# Fitting a minibinder to a Knr4/Smi1-like domain

The site on this Knr4/Smi1-like domain-containing protein from Bacteroidota mixes phenylalanines, leucines and isoleucines with lysines, arginines and glutamates. A binder has to cover the oily side chains while leaving each charge either a partner or access to water. Structures and binding outcomes here were predicted by a model, and none was measured in the laboratory.

Target sequence: MSKASELKRIQHFNLPDSYKEVLTQFEFFCLYEYEGREIELWSFANLFSYISRDYYQWELLKYFSAPNAEHTFTFGSSHDDARLYFDLTDFSVWEYWLDDDSTDKVADSFDKIISKAKLIDKE

Starting minibinder, 76 residues: MFKELAKDITEEEKEEIYDELEETYNELMSILRASGGKRYYYIPDGSSISPEAKSIMMKLLSIMFFLYRLLIYEMQ

Here is the predicted structure of the unmutated complex.
Amino acid sequence: MSKASELKRIQHFNLPDSYKEVLTQFEFFCLYEYEGREIELWSFANLFSYISRDYYQWELLKYFSAPNAEHTFTFGSSHDDARLYFDLTDFSVWEYWLDDDSTDKVADSFDKIISKAKLIDKE
Amino acid sequence: MFKELAKDITEEEKEEIYDELEETYNELMSILRASGGKRYYYIPDGSSISPEAKSIMMKLLSIMFFLYRLLIYEMQ
Repeated sequence: MSKASELKRIQHFNLPDSYKEVLTQFEFFCLYEYEGREIELWSFANLFSYISRDYYQWELLKYFSAPNAEHTFTFGSSHDDARLYFDLTDFSVWEYWLDDDSTDKVADSFDKIISKAKLIDKE
Repeated sequence: MFKELAKDITEEEKEEIYDELEETYNELMSILRASGGKRYYYIPDGSSISPEAKSIMMKLLSIMFFLYRLLIYEMQ
């Protein structure tokens, strides 16, 4: 299989560019305030540690996944007991509560969050 | 559809994608280490990694997401 063919496959199933762009701007975590929520984005390093060939990390990834893992990608949190995820059908953003399995739509896209969100600088 | 692609992916192709992931990650870390050991830190706006490093990270994230979906498919 050629590299060009592999890249075509990878590009066809991709995350929103706006989300990836923000991930290039921090190393540990990034906090935003958005419409009353404190949104923590997990770093690329955290995501990489879960995706590598270390199969034991997959148990942790499953623990943090929202329901319907085939159709979701969890990228952060809004609370210790809540997770933020993309619905992979339309890349809308949702909040999943671990304690009662409830879900709430946060925004139609990550673009809408980042265009209005305010950076919380923690030192 | 991702499921149709996932069904047809061979172990050799999967290994090639993991190799690309590791190669891309090592390339990124090499560039970041060459910048004097300093890293950005809580700097979402106004400061970012070099354009070269940014391009590599964007590629890395795409590969990571593809592998994420593949591994979730395999656990079904």

Each variant was compared with its parent, the best design up to that point. All changes were made in the binder.

## The three helices and their nonpolar contacts

L5I, in helix 1, was neither favored nor disfavored by the calculation. Leucine had rested against target R9, and isoleucine touched both R9 and F13. The two isomers offer similar nonpolar surface, which may explain the tie. The starting design remained the parent.

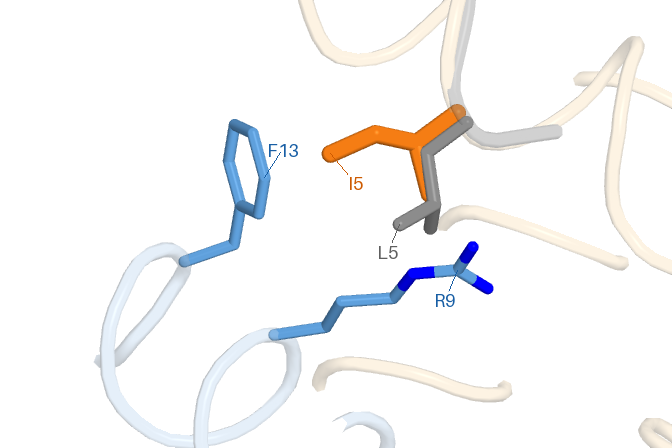
L5I is shown with target R9 and F13, with the old side chain in gray, the new one in orange and target residues in blue. Only one of the repeated predictions is pictured each time, with dashes for its possible hydrogen bonds; only those that persist from model to model count as bonds in the text.

L67I, in helix 3, also left the calculation indifferent and was not kept. Either side chain lay against target I51, so the position of the branch seemed to matter little. Binder L21 gained a contact with I51, without evident benefit.

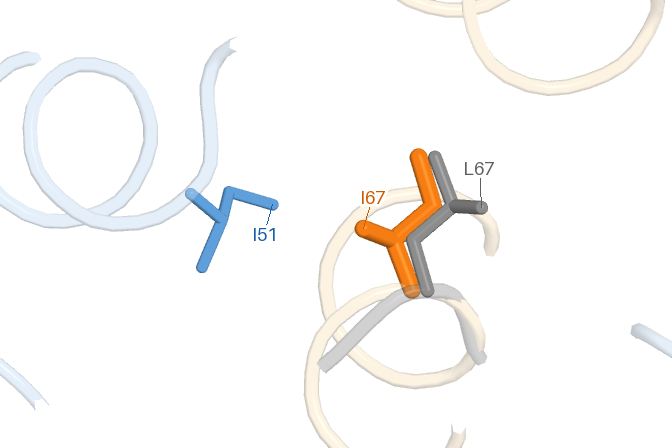
L67I is shown beside target I51.

L5E/Y25L/K54S was strongly disfavored. In the parent, L5 met target R9, Y25 covered target F48, and K54 formed a salt bridge with target E21 while leaning on T24. The model could not place the variant reliably. Losing an aromatic ring and a charge pair may both have hurt, but the three effects could not be separated.

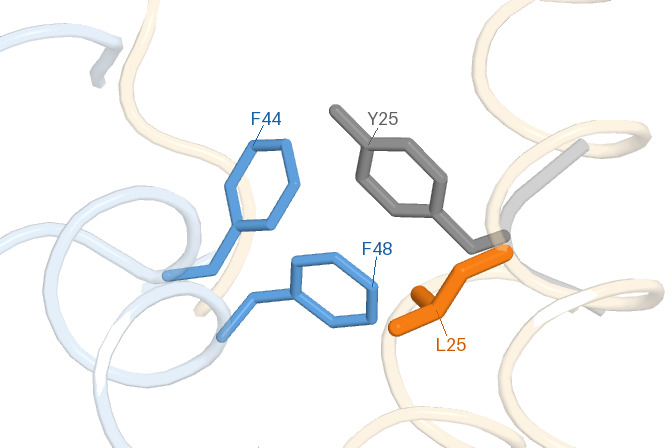
Y25L is shown with target F44 and F48, with the variant overlaid on the parent's pose.

S55K, in helix 3, was favored by the calculation and entered the parent. Neither serine nor lysine held a lasting contact with the target, although binder loop residue I49 now reached target T24. Lysine generally suits a helix better than serine does, but the contacts gave no clear reason for the gain.

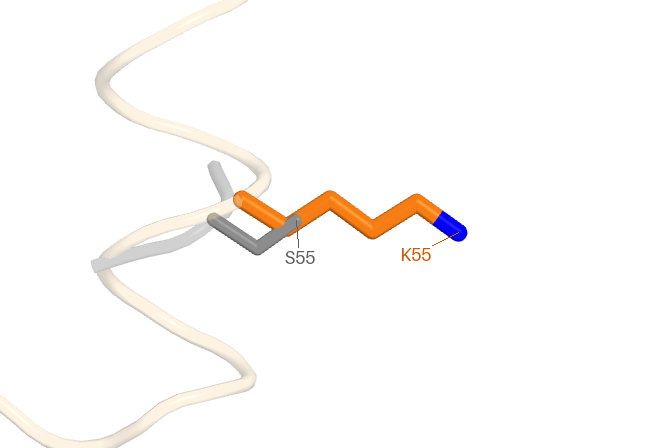
S55K is shown with no target residue near enough to draw.

## Helix 3 and the patch around target F48 and F73

With L5I/M64F/R69Q, the design was disfavored. Binder position 5 went from resting on target R9 and F13 to grazing I10. Phenylalanine at 64 kept the methionine's contacts with target L47, F48 and I51 and added F73. Where R69 had lain against target L88, the shorter glutamine only brushed L88 and F13. Binder E13 and M75 also lost their contacts with target M1 and W58, respectively.

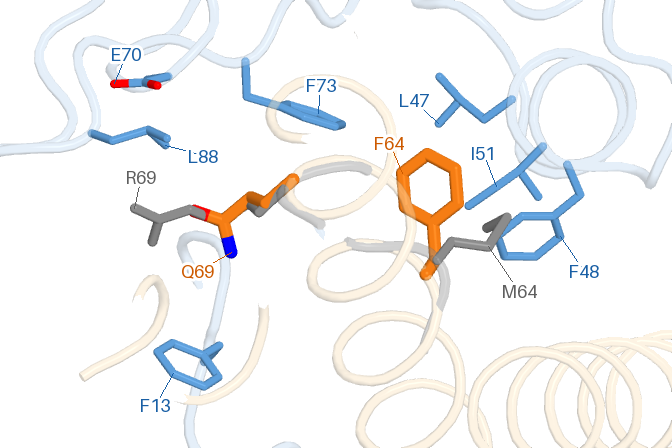
M64F and R69Q are shown among target F13, L47, F48, I51, E70, F73 and L88.

M64F alone was disfavored too. The ring reached target F73 and kept L47 and I51, but gave up F48. Nearby, binder S62 and F65 lost hold of target N14, and binder Y68 lost its hydrogen bond to the backbone of target T72. In this pose, a rigid ring seemingly disturbed neighbors that flexible methionine had accommodated.

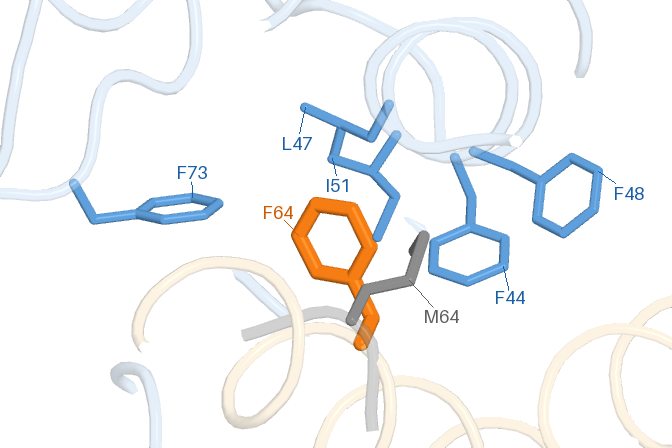
M64F is shown with target F44, L47, F48, I51 and F73.

I43S/F65L/M75F was heavily disfavored, and no dependable complex emerged. Binder I43 had only skimmed target Q25 and F26, and M75 had rested on target W58. F65 had been nested among target F13, N14, L15, F73 and L88, making its replacement a plausible contributor, though this variant did not isolate it.

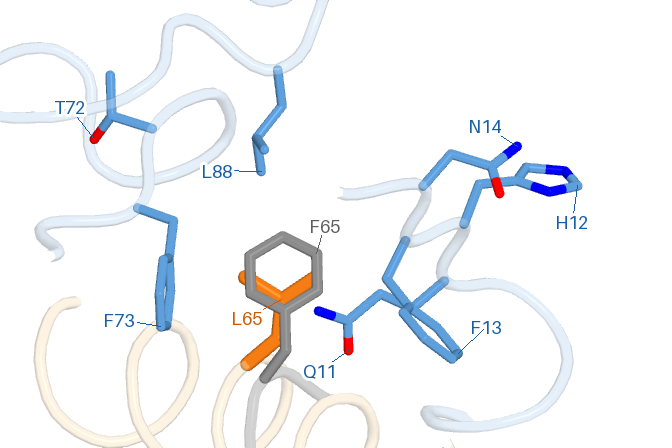
F65L is shown with target Q11, H12, F13, N14, T72, F73 and L88.

For Y25F/Y42D/M57V, the calculation was strongly unfavorable, leaving the binder's placement uncertain. Binder Y25 had covered target F44 and F48, M57 had bridged target T24 and F44, and loop residue Y42 had no regular partner. Valine's short reach and poor fit to helices could have contributed, as could the lost hydroxyl or the new charge.

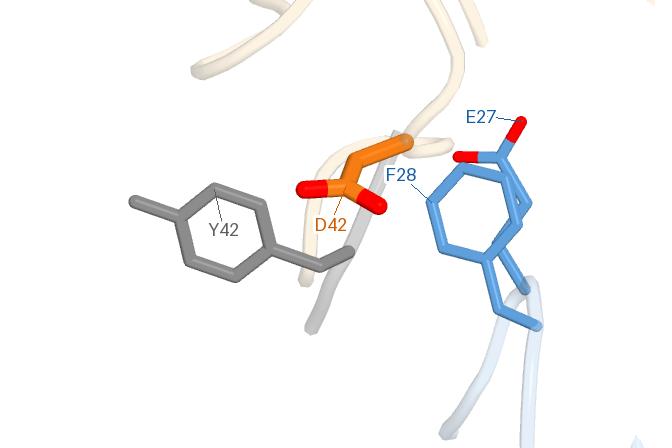
Y42D is shown near target E27 and F28, with the variant superimposed on the parent's pose.

L21N, a single change in helix 2, was sharply disfavored. Leucine had sat against target F48, and with asparagine the model found no convincing arrangement. The two side chains are of similar size, so polarity was the likely problem: an amide pressed against a phenyl ring gives up water without gaining good hydrogen bonds.

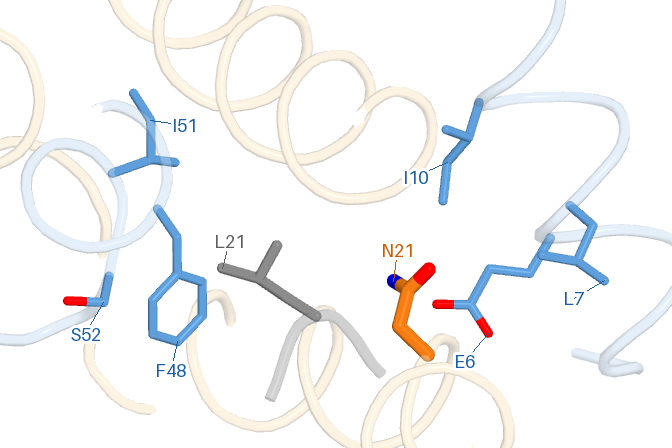
L21N is shown on the parent's pose with target E6, L7, I10, F48, I51 and S52.

F65L on its own was disfavored, though less than the earlier triple change that contained it. Leucine still touched target F13, L15 and F73 but no longer reached N14 or L88, suggesting that it underfilled the space. Binder I17 and Y25 gained contacts with target K3 and A45, while losses included the hydrogen bond from binder S62 to target N14. The parent still carried only S55K.

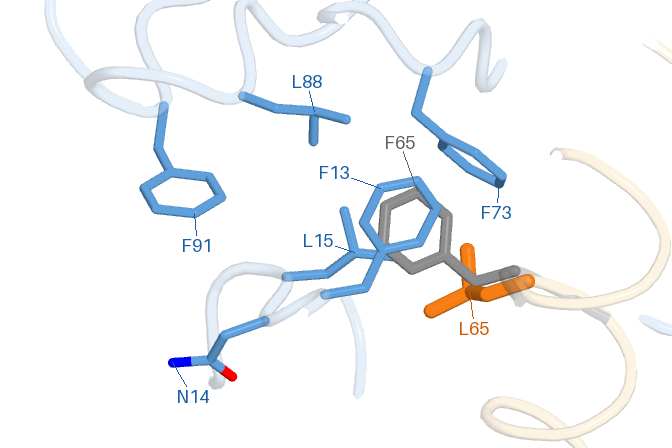
F65L is shown amid target F13, N14, L15, F73, L88 and F91.

## The binder's ends and the target's first helix

L5I/M64F/E74L was strongly favored by the calculation, and all three changes joined S55K in the parent. The binder shifted on the target. Position 5 left target R9 and F13 and just grazed L7, while position 64 exchanged target L47 and I51 for F44 and kept F48. Binder E20 lost its salt bridge to target K3, which now met binder E13 and E16. Binder Y18 gained target F48, and binder K3 parted from target E70.

Position 74 had no persistent target contact before or after. E74L is a tempting explanation, since L5I alone had been neutral and M64F alone disfavored, but it was never tried by itself. The combination may have allowed a pose in which the new ring fitted against two target phenylalanines.

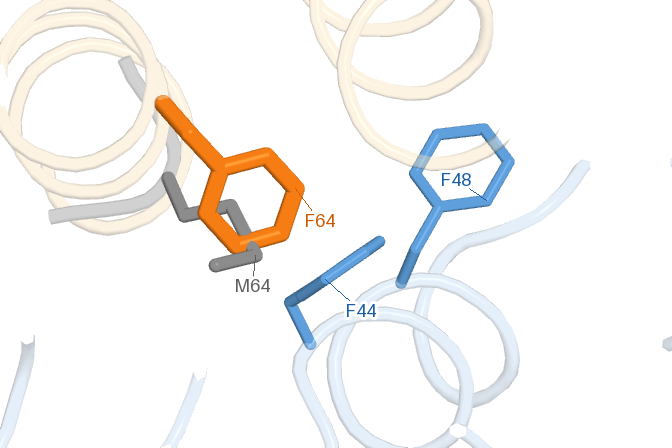
M64F is shown with target F44 and F48, with the old binder overlaid on the new pose.

I9K, in the loop after helix 1, was strongly disfavored. Isoleucine had lightly touched target K3 and L7, whereas lysine found no lasting partner. The pose moved again, separating binder E13 and E16 from target K3 and breaking the hydrogen bond from binder Y18 to the backbone of target R53. Repulsion from target K3 is one possible cause, as the faint original contacts hardly explain so large a loss.

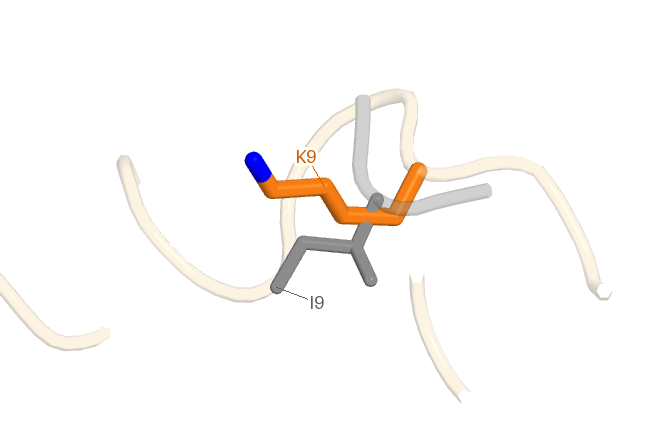
I9K is shown with the old binder placed on the new pose and no target residue close enough to draw.

## The long loop and its flanking helices

R33P/L61R/L70P was disfavored by a wide margin and gave no trustworthy pose. Binder R33 had paired with target E27, L61 had lain against target K20 and F44, and L70 had brushed target L7. Each change carried a chemical risk: the prolines could disrupt helices 2 and 3, and arginine brought a positive charge beside a target lysine.

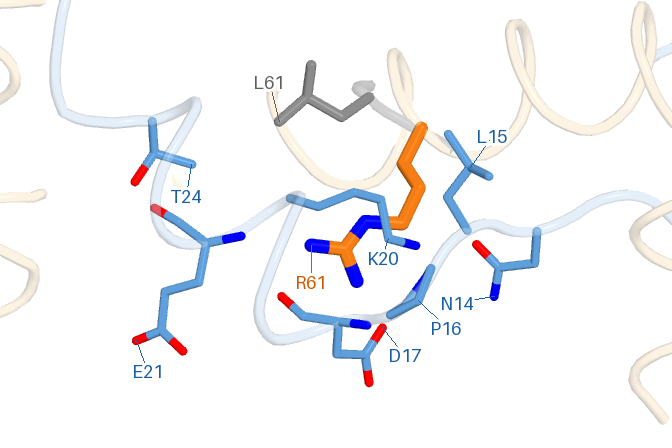
L61R is shown on the parent's pose near target residues including N14, D17, K20, E21 and T24.

R39Y/M58E/Y68M was disfavored despite some new contacts. Binder Y39 settled on target F28, which arginine had only skimmed, and E58 traded methionine's packing against target D17, K20, E21 and T24 for a salt bridge with K20. Binder Y68 had contacted target L47, I51 and F73 and hydrogen-bonded to the L47 backbone, whereas M68 met only the target's own F64. The lost packing and hydrogen bonding may have outweighed the gains, though no single change could be blamed.

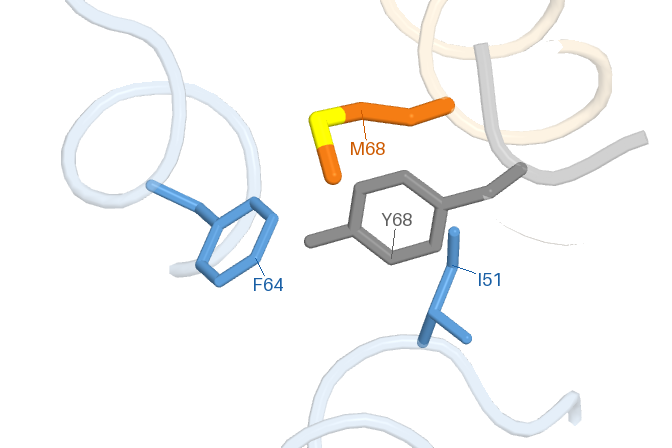
Y68M is shown with target I51 and F64, with the old binder superimposed on the new pose.

Y41R made no appreciable difference to the calculation and was not carried forward. Tyrosine had rested on target F29 and E123, while arginine made only glancing contact with these and with F26 and F28. Close packing by this loop side chain appeared dispensable.

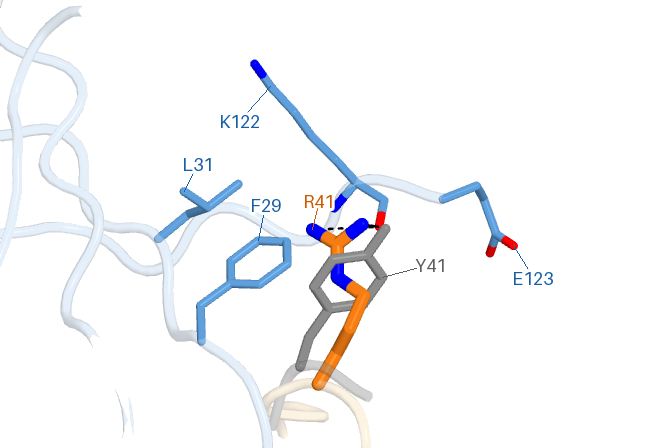
Y41R is shown beside target F29, L31, K122 and E123.

E15Q/Y25Q/R39H was strongly disfavored, and the model could not settle on a complex. Binder E15 had only grazed target R53, as R39 had target E27 and F28. Y25, however, had covered target F44, A45 and F48. Putting an amide on that nonpolar patch was the likeliest cause, although it was not tested alone.

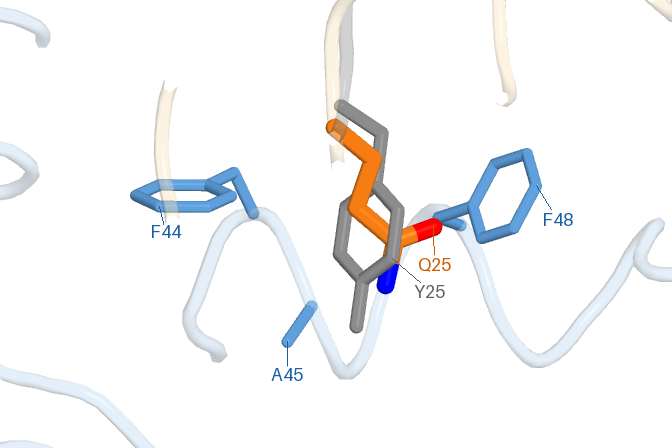
Y25Q is shown with target F44, A45 and F48, with the variant overlaid on the parent's pose.

## The interface as a whole

The best design carried L5I/S55K/M64F/E74L. The calculation strongly favored it over the start and predicted its interface with confidence.

Final sequence: MFKEIAKDITEEEKEEIYDELEETYNELMSILRASGGKRYYYIPDGSSISPEAKKIMMKLLSIFFFLYRLLIYLMQ

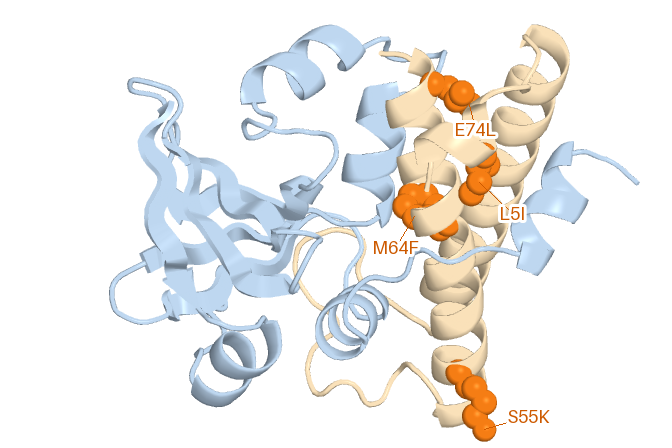
The final complex is shown with the target in pale blue, the binder in pale orange and the side chains that differ from the start as orange spheres.

The predictions favored nonpolar cover for target F44 and F48, supplied by binder residues including Y18, L21, Y25, M57, L61 and F64, with binder F65 and Y68 against target L47 and F73. Single changes most directly supported a nonpolar side chain at 21, a large aromatic one at 65, and isoleucine over lysine at 9. Support for the tyrosines at 25 and 68 came only from combined changes. Around this core, binder D19, E20, R33 and K54 formed modelled salt bridges with target R53, K8, E27 and E21, respectively.

Binder positions 5, 41 and 67 tolerated the single changes tried. The predictions argued against polar or smaller side chains in the core and, less directly, against prolines in the helices. Phenylalanine at 64 was favored only alongside L5I and E74L, in a shifted pose, so those changes are best carried together.